# Reading a nanobody interface, mutation by mutation

The target is the ferredoxin subunit of ethylbenzene dioxygenase, from Gammaproteobacteria: MTEAAEKNDLAFLCDASEPVEGEGFRVELPNFPALAVFKYDDKFFVIDDKCSHGNASLCDGDVDGCEVECPFHAGAFNFMTGEPTAAPCTVPVRTYEARVVEGKLYMVI

The starting binder is a nanobody: QVQLQESGGGLVQAGGSLRLSCATSTHINTFAMMAWFRQAPGKEREFVAVLIWFGSSTDYANSVKNRFTISRDNAKNTVYLQMNSLKPEDTAVYYCAASHFLRRDYSASYIDNWGQGTQVTVSS

Predicted complex (target, then binder):
Amino acid sequence: MTEAAEKNDLAFLCDASEPVEGEGFRVELPNFPALAVFKYDDKFFVIDDKCSHGNASLCDGDVDGCEVECPFHAGAFNFMTGEPTAAPCTVPVRTYEARVVEGKLYMVI
Amino acid sequence: QVQLQESGGGLVQAGGSLRLSCATSTHINTFAMMAWFRQAPGKEREFVAVLIWFGSSTDYANSVKNRFTISRDNAKNTVYLQMNSLKPEDTAVYYCAASHFLRRDYSASYIDNWGQGTQVTVSS
């Protein structure tokens, strides 16, 4: 029902063809923290781009399966859940619900 | 970076019609929504109409419902506001707005791109 979609606050992120499996895709929105978009198993996952351990961009980290390494030393997160998967990262990063509509990627805010 | 250019304003008698246009410098489907706002002298800028990109959904302020119609032409990267049955209280500067964000209250605070405005004057 289109009315349910219209009741949610949404943000446009990018064309759904832009993120590539195996690497992060950075999105910067006006007056919003930078976001990292990951594609995995034909689904999209959106998290804060800033590593919770330090001032690092997760989009620049190595991707292995559903995990992304923090580029500044040994930390990792599951980008589907935001949970840290390797020390020294211990604090989850925020995740956002992704939606694809008509070939465009949005997130629920 | 994104530029919005309104046109089509002017002077019109009560009961008349005008069509406003808003051309964008980028493809209009790169936004979550495009909207029209208006501001009368001494008043705050108020919501008029919105076009939500996906689903081609539209919504209107109660004061203009059934008189105004928002529409788009994707090939021309242009959004229109058809204003019929105009009243003196519709006199205002009309602003085109676009945003990567869609809030269901259509708050002006979430608009990240504004046009310069076009004057609409409705004489009694």

Numbering is sequential along each chain. The binder's CDR3 runs along target residues Lys7 to Phe12, pairing backbone with backbone and reaching toward nearby Leu29, Pro30 and Phe32. CDR2 covers a hydrophobic patch of target Leu10, Val101 and Tyr106, bordered by Glu102 and Lys104.

All structures and binding effects here are computed predictions, not experimental findings. Each candidate is built from and compared with the working design, the best so far.

## N29R and D112G

Weaker or stronger: the binder with N29R and D112G?

Result: Weaker, by prediction. Binder Asn29 only grazes the target, while Asp112 rests against target Pro30. Glycine removes that side chain, but the candidate has no reliable modelled position, so the cause stays open.

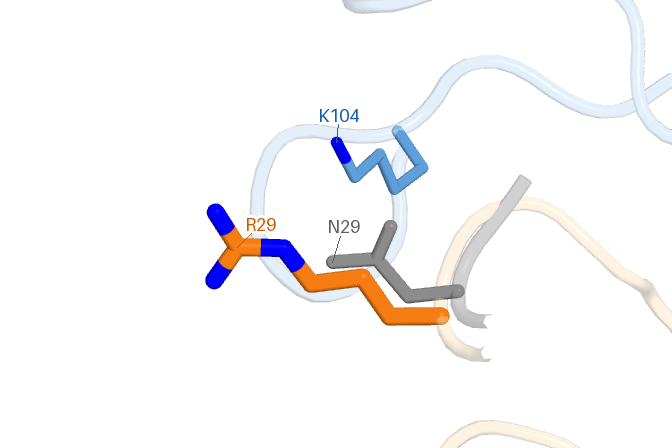
N29R overlaid on the earlier pose near target Lys104, with the old side chain gray, the new orange and the target blue. Only one of the repeated predictions is pictured each time, with dashes for its possible hydrogen bonds; the text follows the consensus of the predictions, so the two can differ.

## N29Y and H100N

Does the N29Y, H100N candidate bind more tightly than the working design?

Result: No, it is predicted to bind less tightly. Binder His100 pairs its backbone with target Phe12 and leans on Leu29. Asparagine may cover that leucine poorly, although N29Y could also be responsible.

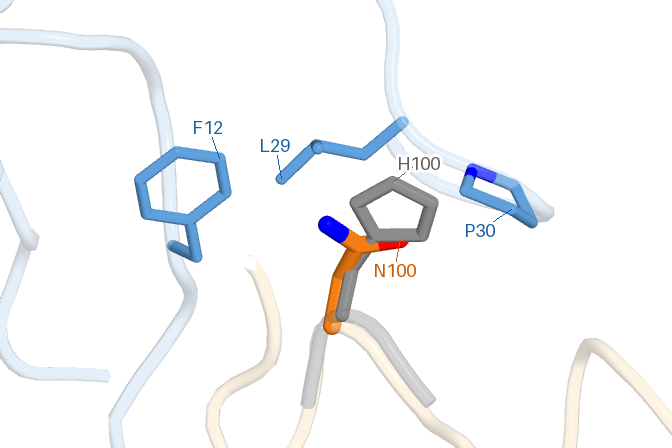
H100N beside target Phe12, Leu29 and Pro30.

## F101H and L102F

If we swap in F101H and L102F, does the binder hold on any differently?

Result: Yes, its modelled hold loosens. Binder Phe101 nestles among target Ala11, Leu29, Phe32 and Ile109, while Leu102 pairs its backbone with target Leu10. Polar histidine plausibly suits that greasy cluster less well, though its effect is not isolated.

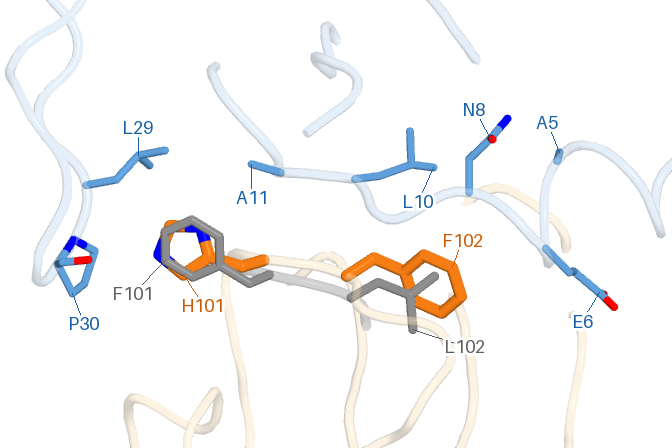
F101H and L102F overlaid on the earlier pose near target Leu10, Ala11 and Leu29.

## F54L, S57R and R104V

Are F54L, S57R and R104V together deleterious to binding?

Result: Yes, they are predicted to be deleterious. Binder Phe54 covers the hydrophobic patch, Ser57 makes no lasting contact, and Arg104 hydrogen-bonds to the backbone of target Lys7. Valine's side chain cannot make that bond, which is one possible cost.

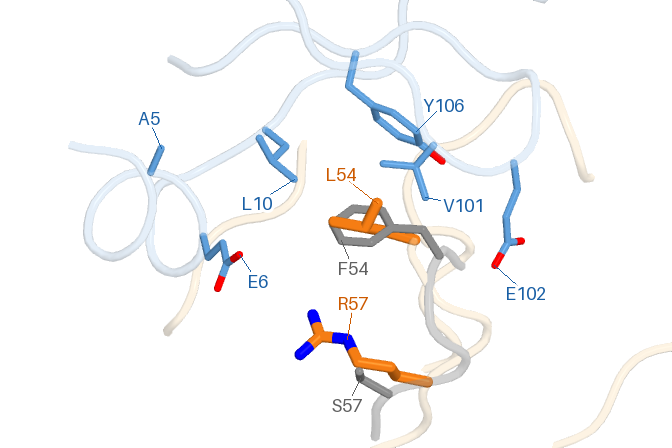
F54L and S57R near target Leu10, Val101 and Tyr106.

## F54E and L102F

Would F54E with L102F help or hurt the interaction?

Result: Neither, really, in the model. Binder Glu54 still covers the patch, presumably with its methylene groups, and Phe102 keeps the backbone pairing while reaching target Lys7. Binder Asn29 meets target Lys104 and binder Arg104 gains a salt bridge to Asp9, but Gly55 loses its bond to target Glu102. Gains and losses may cancel, and neither mutation is kept.

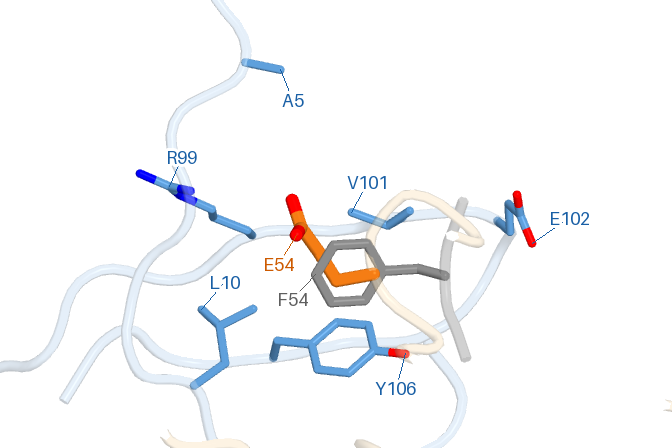
F54E against target Leu10, Val101 and Tyr106.

## R104L

Weaker or stronger: the binder with R104L alone?

Result: Weaker, as computed. Binder Arg104 lies along target Lys7, bonds to its backbone, and uses its own backbone to bond with Asp9. Leucine, like valine, may lack the reach or polarity this loop favors.

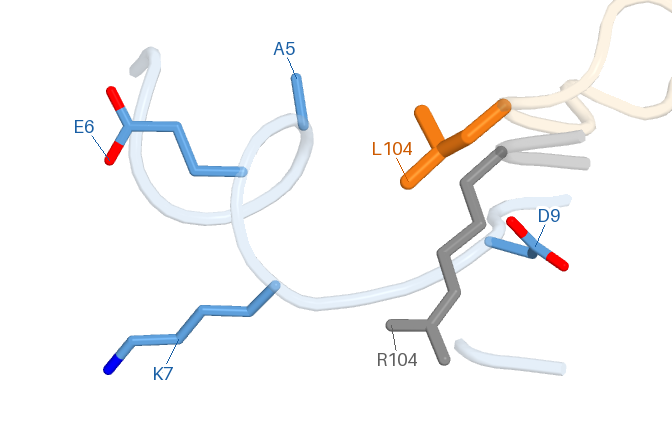
R104L beside target Lys7 and Asp9.

## A32W and G55R

Does the A32W, G55R candidate bind more tightly?

Result: No, less tightly in the prediction. Binder Ala32 skims target Phe12 and Tyr106, and the Gly55 backbone bonds to target Glu102. Both replacements are far bulkier, so crowding is plausible, but there is no dependable structure to show it.

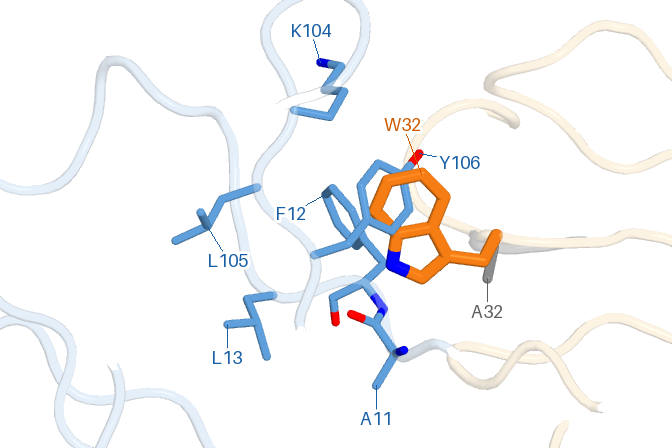
A32W overlaid on the earlier pose near target Phe12 and Tyr106.

## H100L and R103N

Does swapping in H100L and R103N change the binder's hold?

Result: Yes, it is predicted to lose hold. Binder Arg103 forms a salt bridge with target Asp9, which neutral asparagine cannot replace. Altering His100 beside target Leu29 may also contribute.

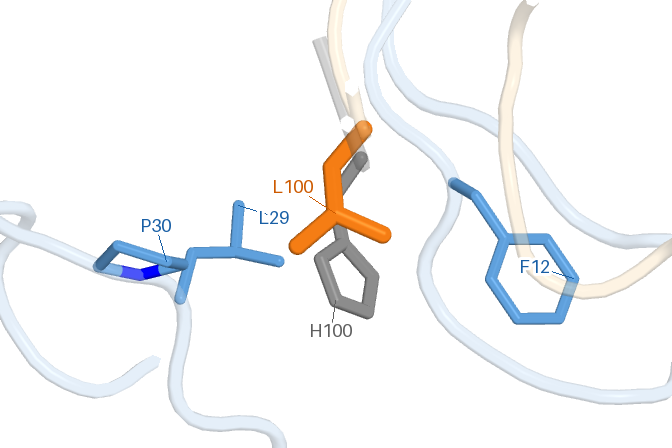
H100L near target Phe12, Leu29 and Pro30.

## F54I

Is F54I deleterious to binding?

Result: No, it is computed to be neutral, and is not kept. Binder Ile54 retains target Val101 and Tyr106 but lets go of Leu10, while Arg103 picks up target Ile109. The patch apparently does not require an aromatic ring.

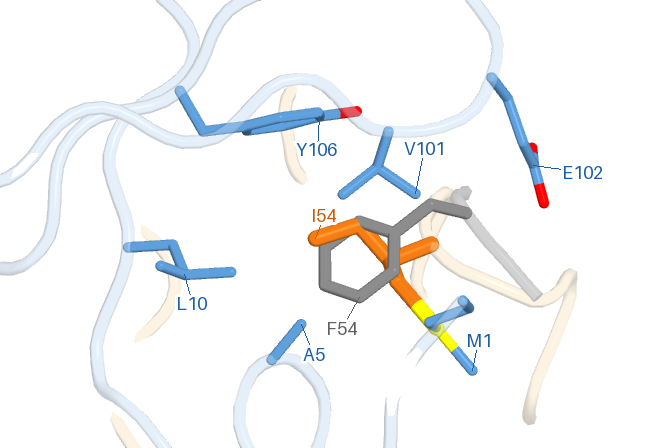
F54I near target Leu10, Val101 and Tyr106.

## L102Q

Would L102Q help or hurt?

Result: Hurt, the model predicts. Binder Leu102 bonds to target Leu10 through its backbone, which glutamine could also do, so the contacts do not explain the loss.

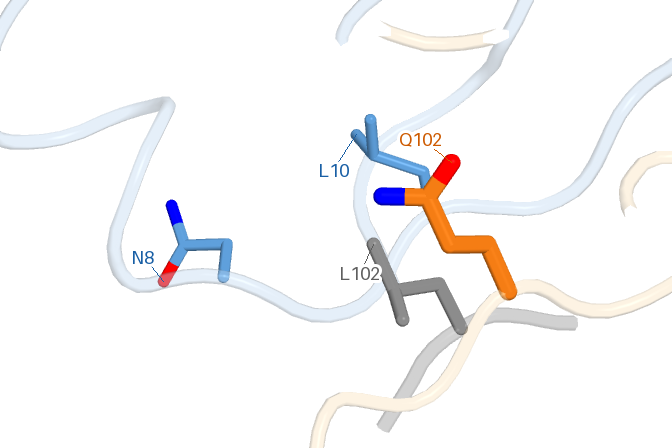
L102Q beside target Asn8 and Leu10.

## W53F

Weaker or stronger: the binder with W53F?

Result: Predicted binding is weaker. Binder Trp53 lies against target Glu102 and Lys104. The candidate cannot be placed with confidence, leaving it unclear why phenylalanine serves less well.

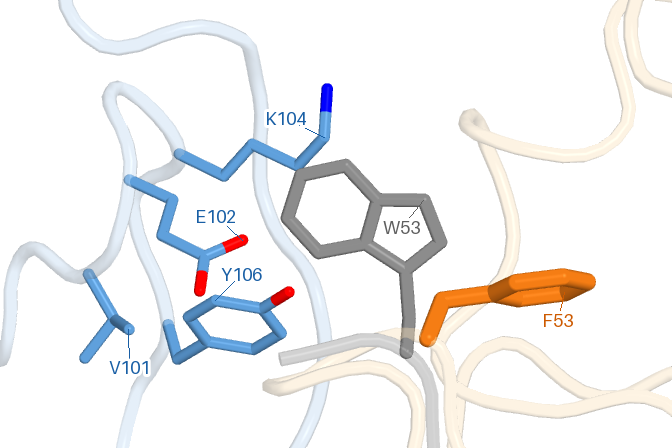
W53F near target Glu102 and Lys104.

## N29S, W53T and G55D

Does the N29S, W53T, G55D candidate bind more tightly?

Result: No, less tightly as modelled. The binder gives up the Trp53 ring, and Asp55 puts a negative charge where glycine bonds to target Glu102. Repulsion is possible, but these mutations cannot be separated.

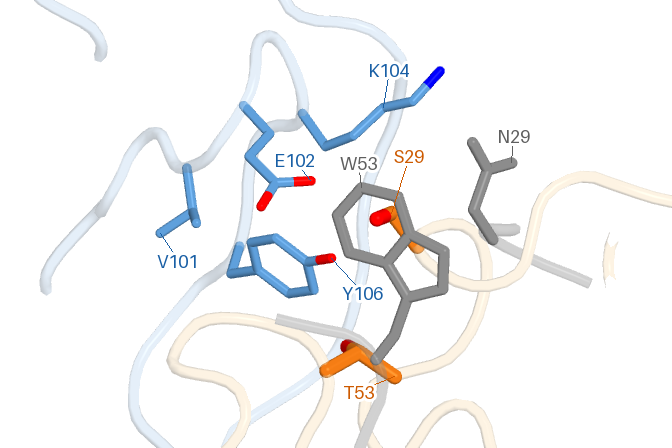
N29S and W53T near target Glu102, Lys104 and Tyr106.

## T30N and R104Y

If we swap in T30N and R104Y, does the binder hold on any differently?

Result: Yes, it is predicted to hold on better, and this becomes the working design. Where binder Thr30 only brushes target Phe12, Asn30 settles against it and hydrogen-bonds to target Lys104. Binder Tyr104 loses arginine's bond to target Lys7, but spreads over Lys7 and Asn8 and keeps the backbone bond to Asp9. Binder Phe101 slips off target Ile109. Either mutation, or both, may supply the gain.

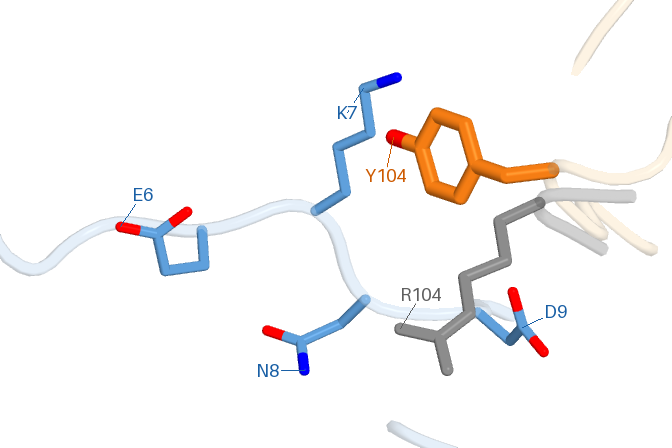
R104Y along target Lys7, Asn8 and Asp9.

## F54Y and L102K

Is F54Y with L102K deleterious?

Result: Yes, severely so in the prediction. Tyrosine adds a hydroxyl at the hydrophobic patch, and lysine brings charge beside the backbone pairing with target Leu10. Either could be costly to bury, though no trustworthy structure emerges.

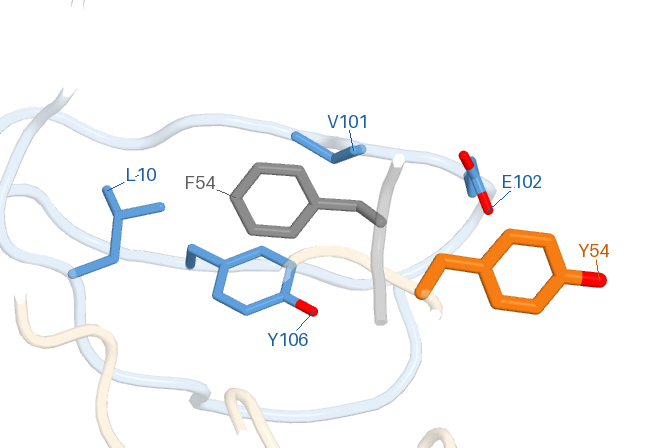
F54Y overlaid on the earlier pose near target Leu10, Val101 and Tyr106.

## W53G

Would W53G help or hurt?

Result: Help, by prediction, and it is carried forward. In the working design, binder Trp53 now merely grazes target Val101. Gly53 has only glancing contact with target Lys104 and Tyr106, and binder Asn30 leaves Phe12, so contacts do not explain the gain. Perhaps glycine lets the loop relax once the ring is idle; the earlier substitutions here start from a design in which it is engaged.

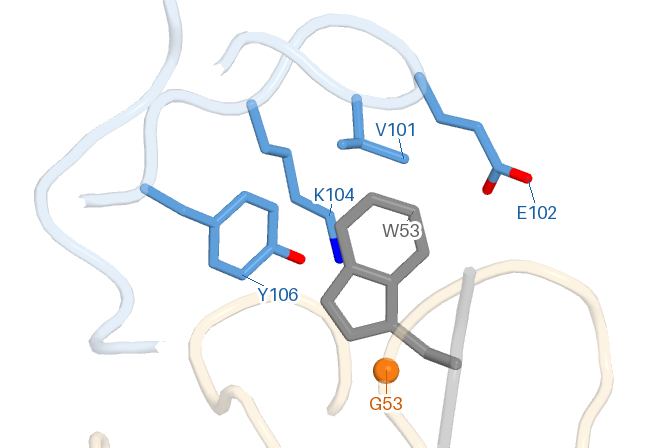
W53G near target Val101, Lys104 and Tyr106.

## N29R

Weaker or stronger: the binder with N29R alone?

Result: Weaker, in the model. Binder Arg29 forms a salt bridge with target Glu102, bonds to its backbone and rests on Lys104, while binder Asn30 regains Phe12. However, the backbone bond from Asn29 to target Lys104 disappears. Added contacts need not win, perhaps because ordering and desolvating an arginine has a price.

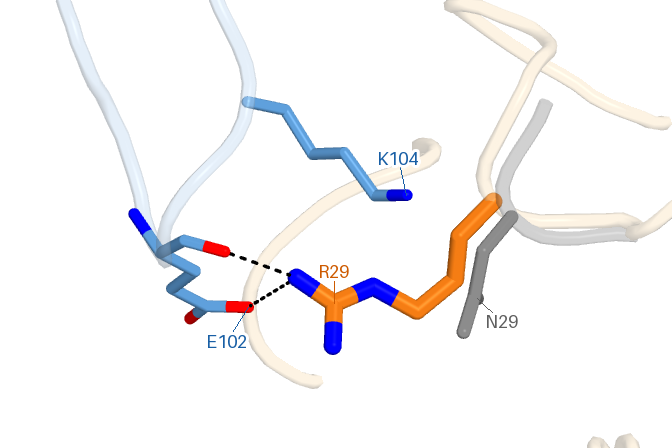
N29R beside target Glu102 and Lys104.

## F54W

Does the F54W candidate bind more tightly than the working design?

Result: No, far less tightly, as predicted. Binder Trp54 abandons target Leu10, Val101 and Tyr106 for Lys104, and Gly55 loses its bond to target Glu102. A new contact between binder Tyr104 and target Asp9 does not compensate. The ring seems too large for the patch.

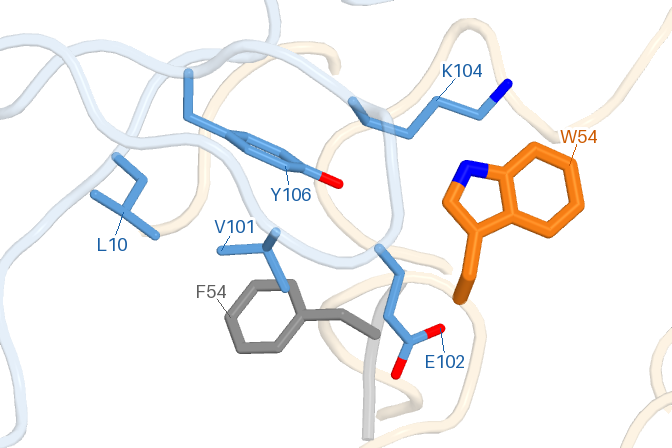
F54W with target Leu10, Val101, Lys104 and Tyr106.

## N29R, F54P and D112E

Does swapping in N29R, F54P and D112E change the hold?

Result: Yes, the predicted hold improves, and all three are kept. Binder Pro54 covers the whole patch, Glu112 stays on target Pro30, and Arg29 rests against target Lys104 in place of the backbone bond. Binder Asn30 engages target Phe12 and Lys104 again and Phe101 reaches Pro30, although Gly55 releases target Glu102. Proline may stiffen CDR2 usefully, but no mutation earns sole credit. Since N29R alone is unfavorable, its partners must alter or outweigh its effect.

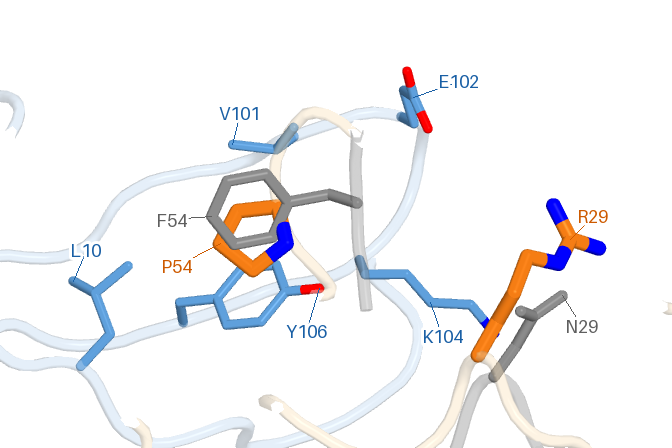
F54P and N29R near target Leu10, Val101, Lys104 and Tyr106.

## R29S, F31L and Y104D

Are R29S, F31L and Y104D deleterious?

Result: Yes, predicted binding falls sharply. Binder Ser29 scarcely reaches target Lys104, and Leu31 stays as peripheral as Phe31. Binder Asp104 keeps target Lys7 and the backbone bond to Asp9, but loses Asn8 and sets its negative charge near that of Asp9. Repulsion and lost packing probably both contribute.

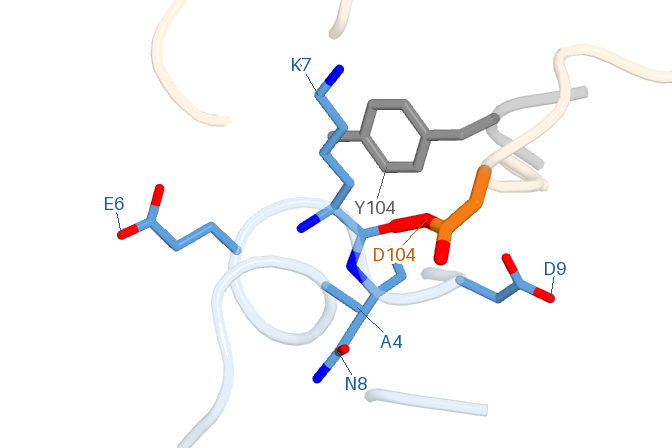
Y104D beside target Lys7, Asn8 and Asp9.

## What this target wants

The best design carries N29R, T30N, W53G, F54P, R104Y and D112E: QVQLQESGGGLVQAGGSLRLSCATSTHIRNFAMMAWFRQAPGKEREFVAVLIGPGSSTDYANSVKNRFTISRDNAKNTVYLQMNSLKPEDTAVYYCAASHFLRYDYSASYIENWGQGTQVTVSS

It is predicted to bind far better than the start, with moderate confidence in the modelled interface.

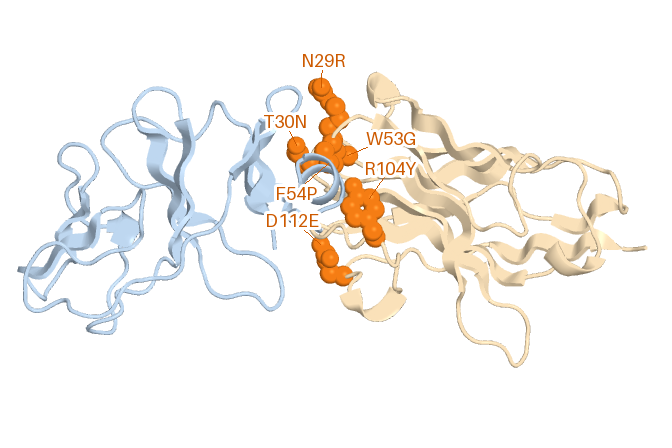
The final complex, with the target pale blue, the binder pale orange and the mutated side chains as orange spheres.

The predictions favor a CDR3 whose His100 and Leu102 backbones pair with target Phe12 and Leu10, with Phe101 in the hydrophobic cluster and positive Arg103 facing target Asp9. Binder position 104 does well with a long or broad side chain bearing a polar group, such as arginine or tyrosine. Aspartate or glutamate at 112 maintains contact with target Pro30.

Elsewhere on the binder, they favor a compact residue such as proline at 54 over the hydrophobic patch, glycine at 53 in this setting, and Asn30 bonding to target Lys104. They disfavor tryptophan at binder position 54, glutamine at 102 and leucine at 104. Less certainly, because the evidence comes from combined mutations, they also argue against negative charge near target Asp9 or Glu102.